The target is NAD kinase (nadK) from Syntrophomonas wolfei subsp. wolfei.

Target sequence: MKIILVNNRFKENTEKKAQEIAGQLSALNVEVIIDNGLDEPYAGTVDFIMVLGGDGTMLRAARRYGQRAIPVLGVNMGTVGFLSNIEINELAEYLPLILREEYSLEARMMLEVAVFQQQSLLTRVFCLNELLLRSNSPRMLSFALEISGQKLEPYRGDGLIVSTTTGSTAYSLSAGGPIADPQLDAFIVTPVASHIINKRPLVVSPEREISLHLLEEREAIIGIDGQIKMDFGAENRVLIKRAPHPLLMVNLKAKPFFTSIDRSLQRQ

Starting antibody Fv: VH: QVQLVESGGGVVQPGRSLRLSCTASGFTFSSYGVHWVRQAPGKGLEWVAAISYEGSNKYYAESVKGRFTISRDNSKNILFLQMDSLRLEDTAVYYCAKDRIYYYGSFYGMDVWGQGTLVTFSS VL: DIQMTQSPSSVSASVGDRVTITCRASQGIKSWLAWYQQKPGKAPKLLIYAASSLQSGVPSRFSGSGSGSDFTLTISSLQPEDFATYYCQQDNYFPLTFGGGTKVEHK

Computed backbone of the complex, before any changes:
Amino acid sequence: MKIILVNNRFKENTEKKAQEIAGQLSALNVEVIIDNGLDEPYAGTVDFIMVLGGDGTMLRAARRYGQRAIPVLGVNMGTVGFLSNIEINELAEYLPLILREEYSLEARMMLEVAVFQQQSLLTRVFCLNELLLRSNSPRMLSFALEISGQKLEPYRGDGLIVSTTTGSTAYSLSAGGPIADPQLDAFIVTPVASHIINKRPLVVSPEREISLHLLEEREAIIGIDGQIKMDFGAENRVLIKRAPHPLLMVNLKAKPFFTSIDRSLQRQ
Amino acid sequence: QVQLVESGGGVVQPGRSLRLSCTASGFTFSSYGVHWVRQAPGKGLEWVAAISYEGSNKYYAESVKGRFTISRDNSKNILFLQMDSLRLEDTAVYYCAKDRIYYYGSFYGMDVWGQGTLVTFSS
Amino acid sequence: DIQMTQSPSSVSASVGDRVTITCRASQGIKSWLAWYQQKPGKAPKLLIYAASSLQSGVPSRFSGSGSGSDFTLTISSLQPEDFATYYCQQDNYFPLTFGGGTKVEHK
């Protein structure tokens, strides 16, 4: 059995704990690959991914490994978030179930984001929470949103968020979007400081394609999961689709989404 | 110096055919949608046809559908309008025009126009 | 086809005047409307796109407003070079359609 152990190299307690857990797993004849974010994602075959940390570390693991259909377990090491399933002090209790593959999986939709310069693909990334288009200057943006080839009213404002239902409790919520059940597949399209009176958040079928491009020259940024940013100008467009594979989240311990909403939002 | 130059206009007899050309320079022609727009003497502008950046999507005004064919050669930076079954009401100056932004599935205004080429008829 | 109705068909004005031209679509076109200027013997020139966005290089005395079906082009203080014919055009639906034009001429 081969496991990837994902941690955040900038948090000292997670690095020490990751080494400790790797040692425990090695003693059980489990091969462990540590991904602390320094190196390229491990490309070889693995059976399981264990994420040590909060929602931010899970987001990085999802971007790196989410399209590979590998079970991913979130192990909380402090502040309870939306994406962890068990606590670090419970790992020893659940480890036998992990090794025997006695757990269920919850599918979480991801976005596939393709950024173009003119007609050439620049990059393709996958994300769990959201894409943000925003102004990188005091001036507002003027941009076009197309949904499956149909032009909506021109957008004028600070930007736009396209999120998954998992991302509905992240930046989309702060911008006025709804909280959505993460078991639903949908896009949530949330304007950021729109100057157009009737621009409301949209909930859109995951079968649609969403395209964004600027209508005039402005300094803009594309943000991915709040962790990656790219310059975005008048020569660029972004195309957003449902990713081919959902993130497969391991469920060992019942963690009802709706009963935890207030507690998780307060701790963020 | 973004530029479009039309050619191929002239005097023809009704029912005959004519092919207009538009040569593009100073921009990446293959990234943009392009249009034909005509103007009869003393009259207003009439949109005629448009074509996607790769040439696969073609759109026509009802008045020319079935008679006119828009096409492009991206290797030579040329837009074409094949005009068949010409009628007296097709008398106009024909302009080519570039869409203002990269083609993403729609059109957003025509920011650069050619000088036009005149199509007219002899009796 | 979307019919675009411009009014007035012509206006006589003096340098310094405020000139207002209207354009009505036969059905809603959101804010997908452009304005063009054309002088005799010349190709049209794009002034305004997306109802109210000023094309690069166009003087700020030109402005556009409106959405849905009713749109306005305004020249705040007419200059000698602004005597021309003005066309609106919708680009929300195929076929793309122009208005009939408004001639702004010297009083």

All structures and binding outcomes here are computed predictions, not measurements.

## Mutant 1

Problem: Take Y to L at position H:53 and Y to D at H:103 (H: and L: mark the antibody's heavy and light chains, each numbered sequentially; target residues have no prefix). H:Y53 rests against Q119, which H:Y103 only grazes. What follows?

Solution: Predicted binding is far weaker, so the starting design remains our baseline. No reliable pose emerges, leaving no contacts to tell us which replacement is responsible.

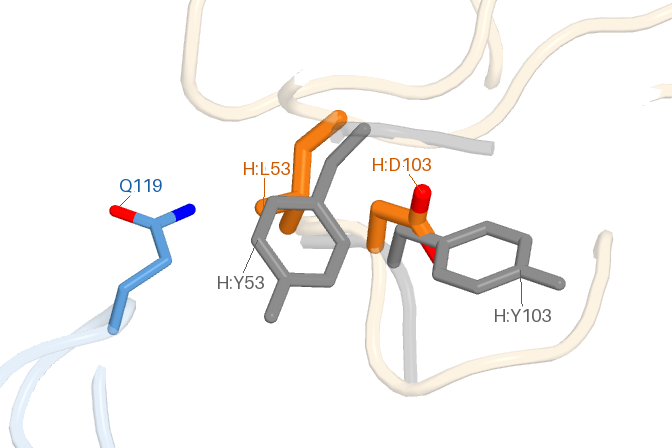
Y to D at H:103 and Y to L at H:53 with Q119; old side chains are gray, new ones orange and target residues blue. Only one of the repeated predictions is pictured each time, with dashes for its possible hydrogen bonds; the text counts only contacts that most of the models share.

## Mutant 2

Problem: What about adding charges, with Y to D at position H:104, G to K at H:105 and F to R at L:94? H:Y104 brushes E146; the others make no lasting contact.

Solution: Predicted binding is essentially unchanged, and the baseline stays. H:D104 forms a salt bridge with R237, H:K105 forms one with E209, and L:R94 grazes G149. However, H:D104 also sits near the negative E146, and repulsion may offset the gains.

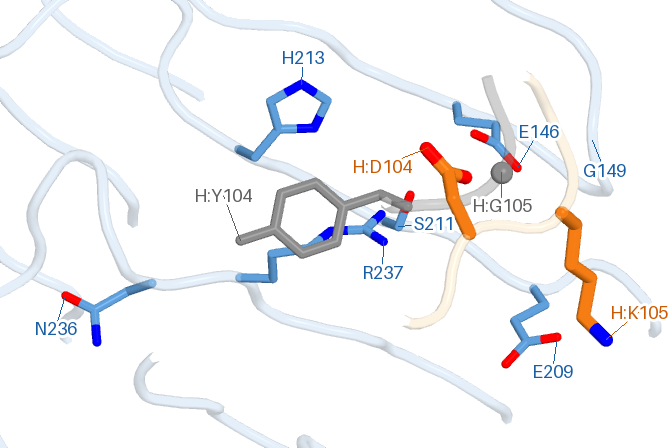
Y to D at H:104 and G to K at H:105, with target residues including E146, E209 and R237.

## Mutant 3

Problem: Consider Y to S at position H:104 and S to K at L:53. The tyrosine skims E146, and the light-chain serine hydrogen-bonds to R156. How does this pair fare?

Solution: It is a far better predicted binder and becomes the baseline. H:S104 hydrogen-bonds to E146. L:K53 leaves R156, hydrogen-bonds to S142, lies against L215 and forms a salt bridge with E216. A short hydroxyl and a long cation plausibly each suit their neighboring glutamate, though we cannot divide the credit.

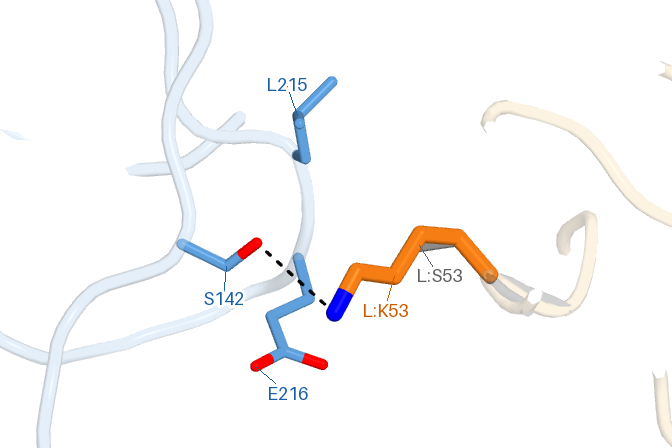
S to K at L:53 with S142, L215 and E216, the old binder overlaid on the new pose.

## Mutant 4

Problem: Now combine Y to N at position H:102, Y to H at H:108, K to Y at L:53 and D to Q at L:91. H:Y102 hydrogen-bonds to the backbone of F116, Q118, E235 and R237, and H:Y108 to E146. L:K53 pairs with E216, and L:D91 with K151. What do you expect?

Solution: The combination is predicted to diminish binding greatly and is dropped. Its pose is too uncertain to interpret. Losing aromatic packing and charge pairs together probably removes too much support.

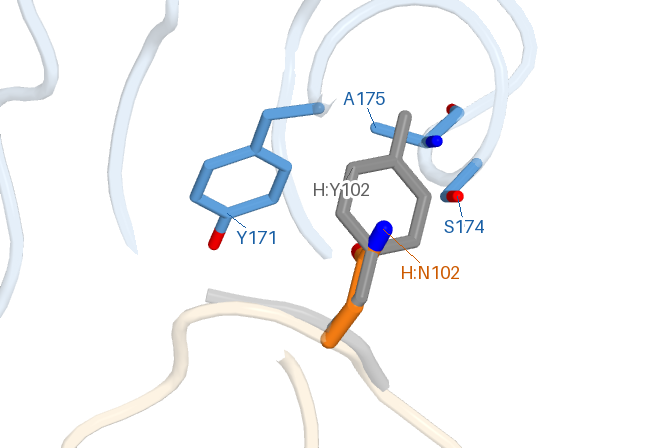
Y to N at H:102 with Y171, S174 and A175, the old binder overlaid on the new pose.

## Mutant 5

Problem: What happens with T to S at position H:28, Y to W at H:103 and K to H at L:30? H:T28 grazes Q119. H:Y103 lies against F116 and hydrogen-bonds to Q119's backbone, while L:K30 bonds to K151's backbone and touches L152 and E153.

Solution: This is a poorer predicted binder, so the baseline holds. H:W103 keeps its packing but trades the Q119 bond for one from its own backbone to R237. L:H30 retains only E153, and H:Y102 loses its packing against F116. The larger ring may disturb its neighbors, and histidine may lack lysine's reach.

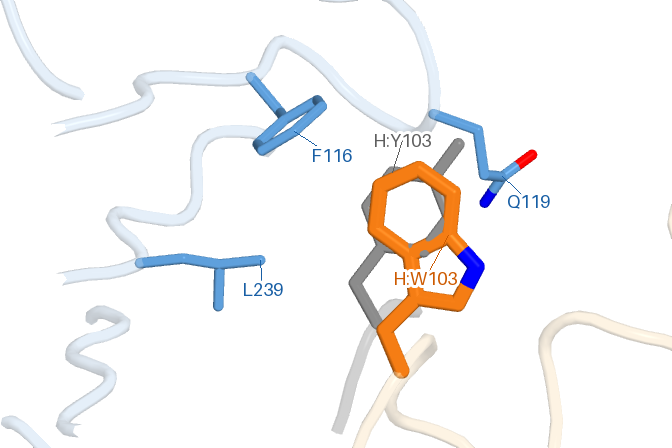
Y to W at H:103 with F116, Q119 and L239.

## Mutant 6

Problem: Try S to K at position H:104 and K to S at L:53. Currently the serine hydrogen-bonds to E146 and the lysine pairs with E216. What does exchanging them do?

Solution: Predicted binding is much weaker, and neither replacement is kept. H:K104 scarcely meets E146 despite its opposite charge. L:S53 hydrogen-bonds to E216 but cannot form a salt bridge. Fit may matter more than charge at H:104, although either replacement could contribute.

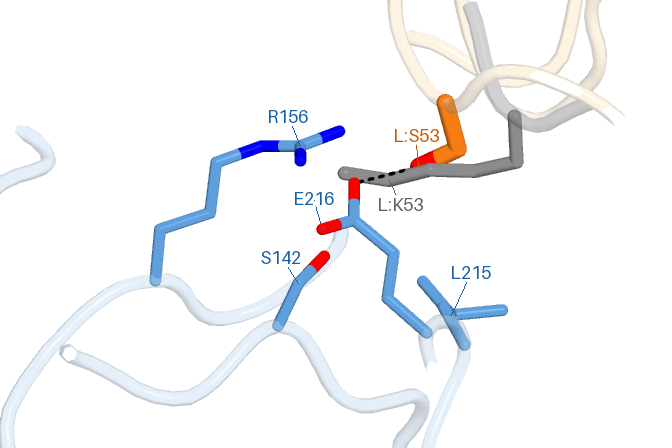
K to S at L:53 with S142, R156, L215 and E216.

## Mutant 7

Problem: Take Y to F at position H:103, G to K at H:105, K to S at L:53 and F to R at L:94. H:Y103 contacts F116 and Q119, H:G105's backbone bonds to E146, L:K53 pairs with E216, and L:F94 has no regular partner. Where does the balance fall?

Solution: The set is predicted to boost binding slightly and becomes the baseline. H:F103 keeps the ring packing, H:K105 adds a salt bridge to E209, and L:S53 and L:R94 hydrogen-bond to the backbones of L215 and G149, respectively. These gains may just outweigh the lost bonds. Since serine at L:53 is tolerated here, H:K104 looks the likelier culprit in mutant 6.

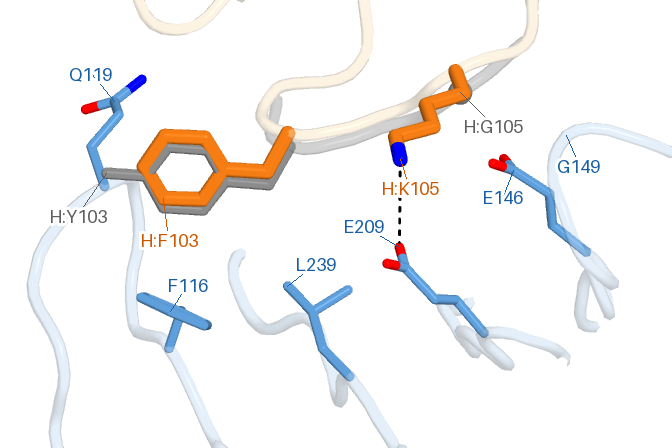
Y to F at H:103 and G to K at H:105, with target residues including F116, Q119, E146 and E209.

## Mutant 8

Problem: H:G33 makes no persistent target contact, and H:F103 rests on F116 and Q119. What comes of G to W at position H:33 with F to Y at H:103?

Solution: We get a far poorer predicted binder and keep the baseline. H:W33 finds no target partner, its neighbor H:Y32 loses Q119, and H:Y103 touches Q118 in place of F116. Earlier baselines accommodate tyrosine at H:103, so suspicion falls on tryptophan's bulk displacing the loops.

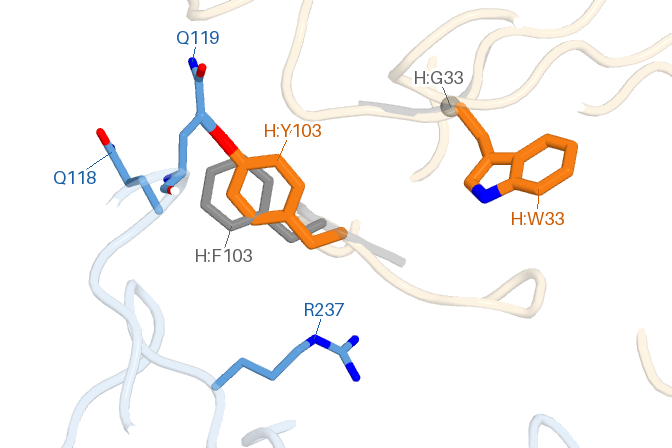
F to Y at H:103 and G to W at H:33 with Q118, Q119 and R237, the old binder overlaid on the new pose.

## Mutant 9

Problem: Combine F to Y at position H:103, S to A at H:106, I to V at L:29 and S to H at L:53. H:F103 touches F116 and Q119, while H:S106 touches E146, G149 and K151. L:I29 has no stable contact, and L:S53 bonds to L215's backbone. Which way does this go?

Solution: Predicted binding is slightly stronger, giving a new baseline. H:Y103 regains its bond to Q119's backbone, and L:H53 hydrogen-bonds to S142 while lying against L215 and E216. Contacts at H:106 and L:29 are unchanged, so the polar rings are plausible, though unproven, sources of the gain.

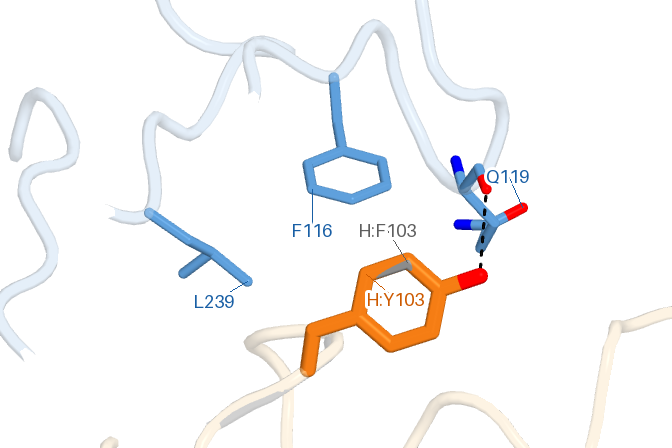
F to Y at H:103 with F116, Q119 and L239.

## Mutant 10

Problem: H:I101 nestles against H213 and R237. What does I to V at position H:101 do alone?

Solution: Predicted binding holds about level, and the baseline stands. Valine reaches both partners, suggesting that isoleucine's extra carbon is dispensable.

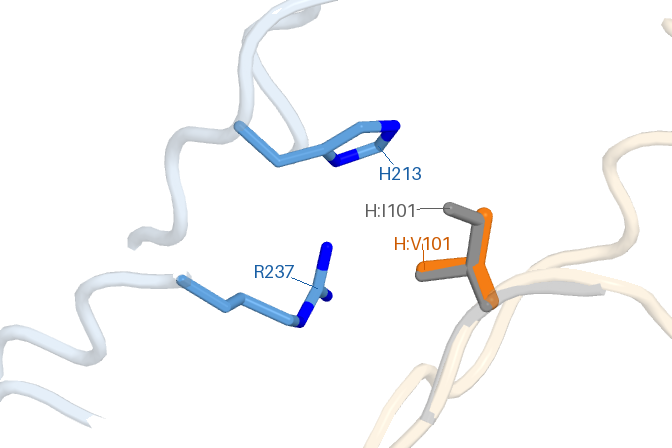
I to V at H:101 with H213 and R237.

## Mutant 11

Problem: Repeat I to V at position H:101, beside H213 and R237, and add Y to F at H:32. H:Y32 both touches and hydrogen-bonds to Q119. What is the effect?

Solution: This is a comparable predicted binder and is not adopted. Both new residues keep their packing. The hydrogen bond to Q119 disappears, so it apparently contributes little.

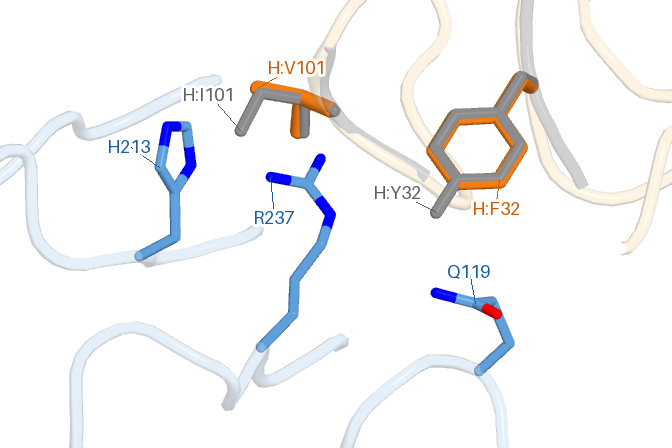
I to V at H:101 and Y to F at H:32 with Q119, H213 and R237.

## Mutant 12

Problem: How about F to I at position H:107 and V to I at L:29? H:F107 hydrogen-bonds to K151 through its own backbone, and L:V29 has no consistent target partner.

Solution: Predicted binding hardly moves, and we retain the baseline. H:I107 preserves the bond, as a main-chain contact can with a different side chain, and L:I29 remains unengaged. Small gains and losses elsewhere may cancel.

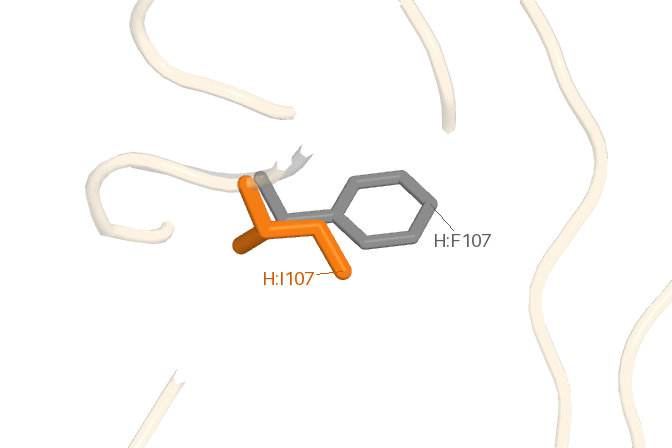
F to I at H:107, with no target residue near enough to draw.

## Mutant 13

Problem: Consider K to R at position L:30 and H to M at L:53. L:K30 bonds to K151's backbone and touches E153; L:H53 bonds to S142 and touches L215 and E216. What is your guess?

Solution: Predicted binding is about the same, so neither is carried forward. L:R30, another long cation, keeps lysine's contacts and adds L152. L:M53 loses the S142 bond but still lies against L215 and E216, which may suffice.

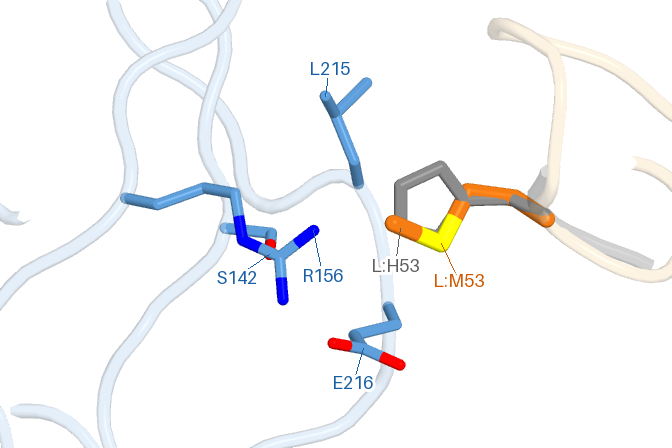
H to M at L:53 with S142, R156, L215 and E216.

## Mutant 14

Problem: H:R100 only brushes H213, and L:V29 lacks a steady contact. What results from R to T at position H:100 with V to I at L:29?

Solution: It is a similar predicted binder, leaving the baseline in place. Neither new residue engages the target, so there is probably little to lose at either site.

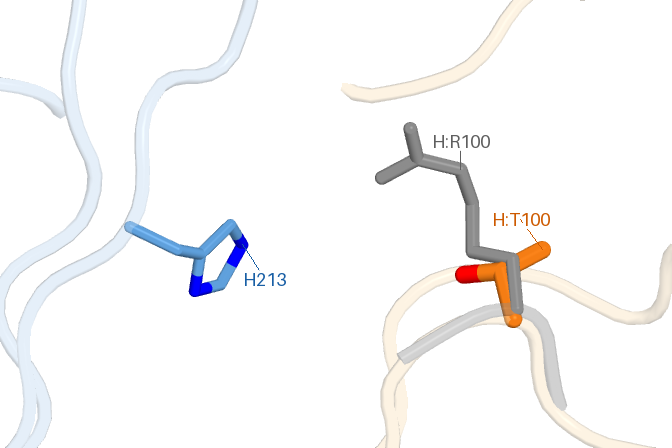
R to T at H:100 with H213.

## What the predictions favor

The best design is mutant 9, a far better predicted binder than the start: VH: QVQLVESGGGVVQPGRSLRLSCTASGFTFSSYGVHWVRQAPGKGLEWVAAISYEGSNKYYAESVKGRFTISRDNSKNILFLQMDSLRLEDTAVYYCAKDRIYYSKAFYGMDVWGQGTLVTFSS VL: DIQMTQSPSSVSASVGDRVTITCRASQGVKSWLAWYQQKPGKAPKLLIYAASHLQSGVPSRFSGSGSGSDFTLTISSLQPEDFATYYCQQDNYRPLTFGGGTKVEHK

It carries Y to S at H:104, G to K at H:105, S to A at H:106, I to V at L:29, S to H at L:53 and F to R at L:94.

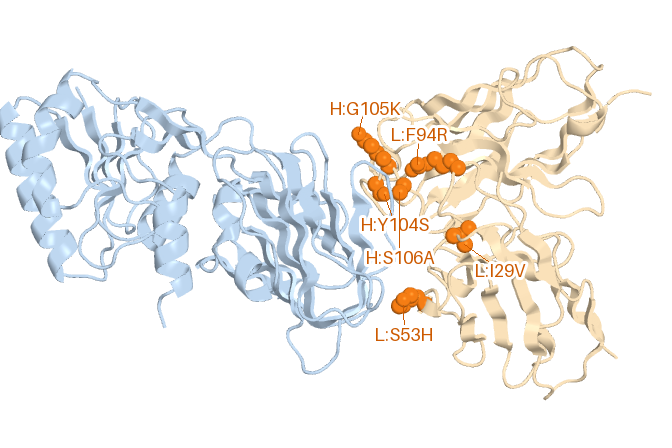
The whole final complex, with the target pale blue, the binder pale orange and side chains that differ from the start as orange spheres.

The predictions favor an interface built around the third heavy-chain binding loop. Tyrosines at H:102 and H:103 cover F116 and Q119, with phenylalanine also acceptable at H:103. Isoleucine or valine at H:101 meets H213 and R237. A small hydroxyl at H:104 joins H:Y108 in bonding to E146.

On the light chain, the favored designs keep aromatic L:W32 and acidic L:D91 against K151, and lysine or arginine at L:30. Position L:53, beside L215 and E216, accepts lysine, histidine, methionine or serine. Cations at H:105 and L:94 accompany a slight gain at most.

The predictions argue against tryptophan at H:33 or H:103, lysine at H:104, histidine at L:30, and replacing the rings at H:102 or H:103 with small polar side chains. Each warning comes from combined replacements, so the individual blame remains an inference.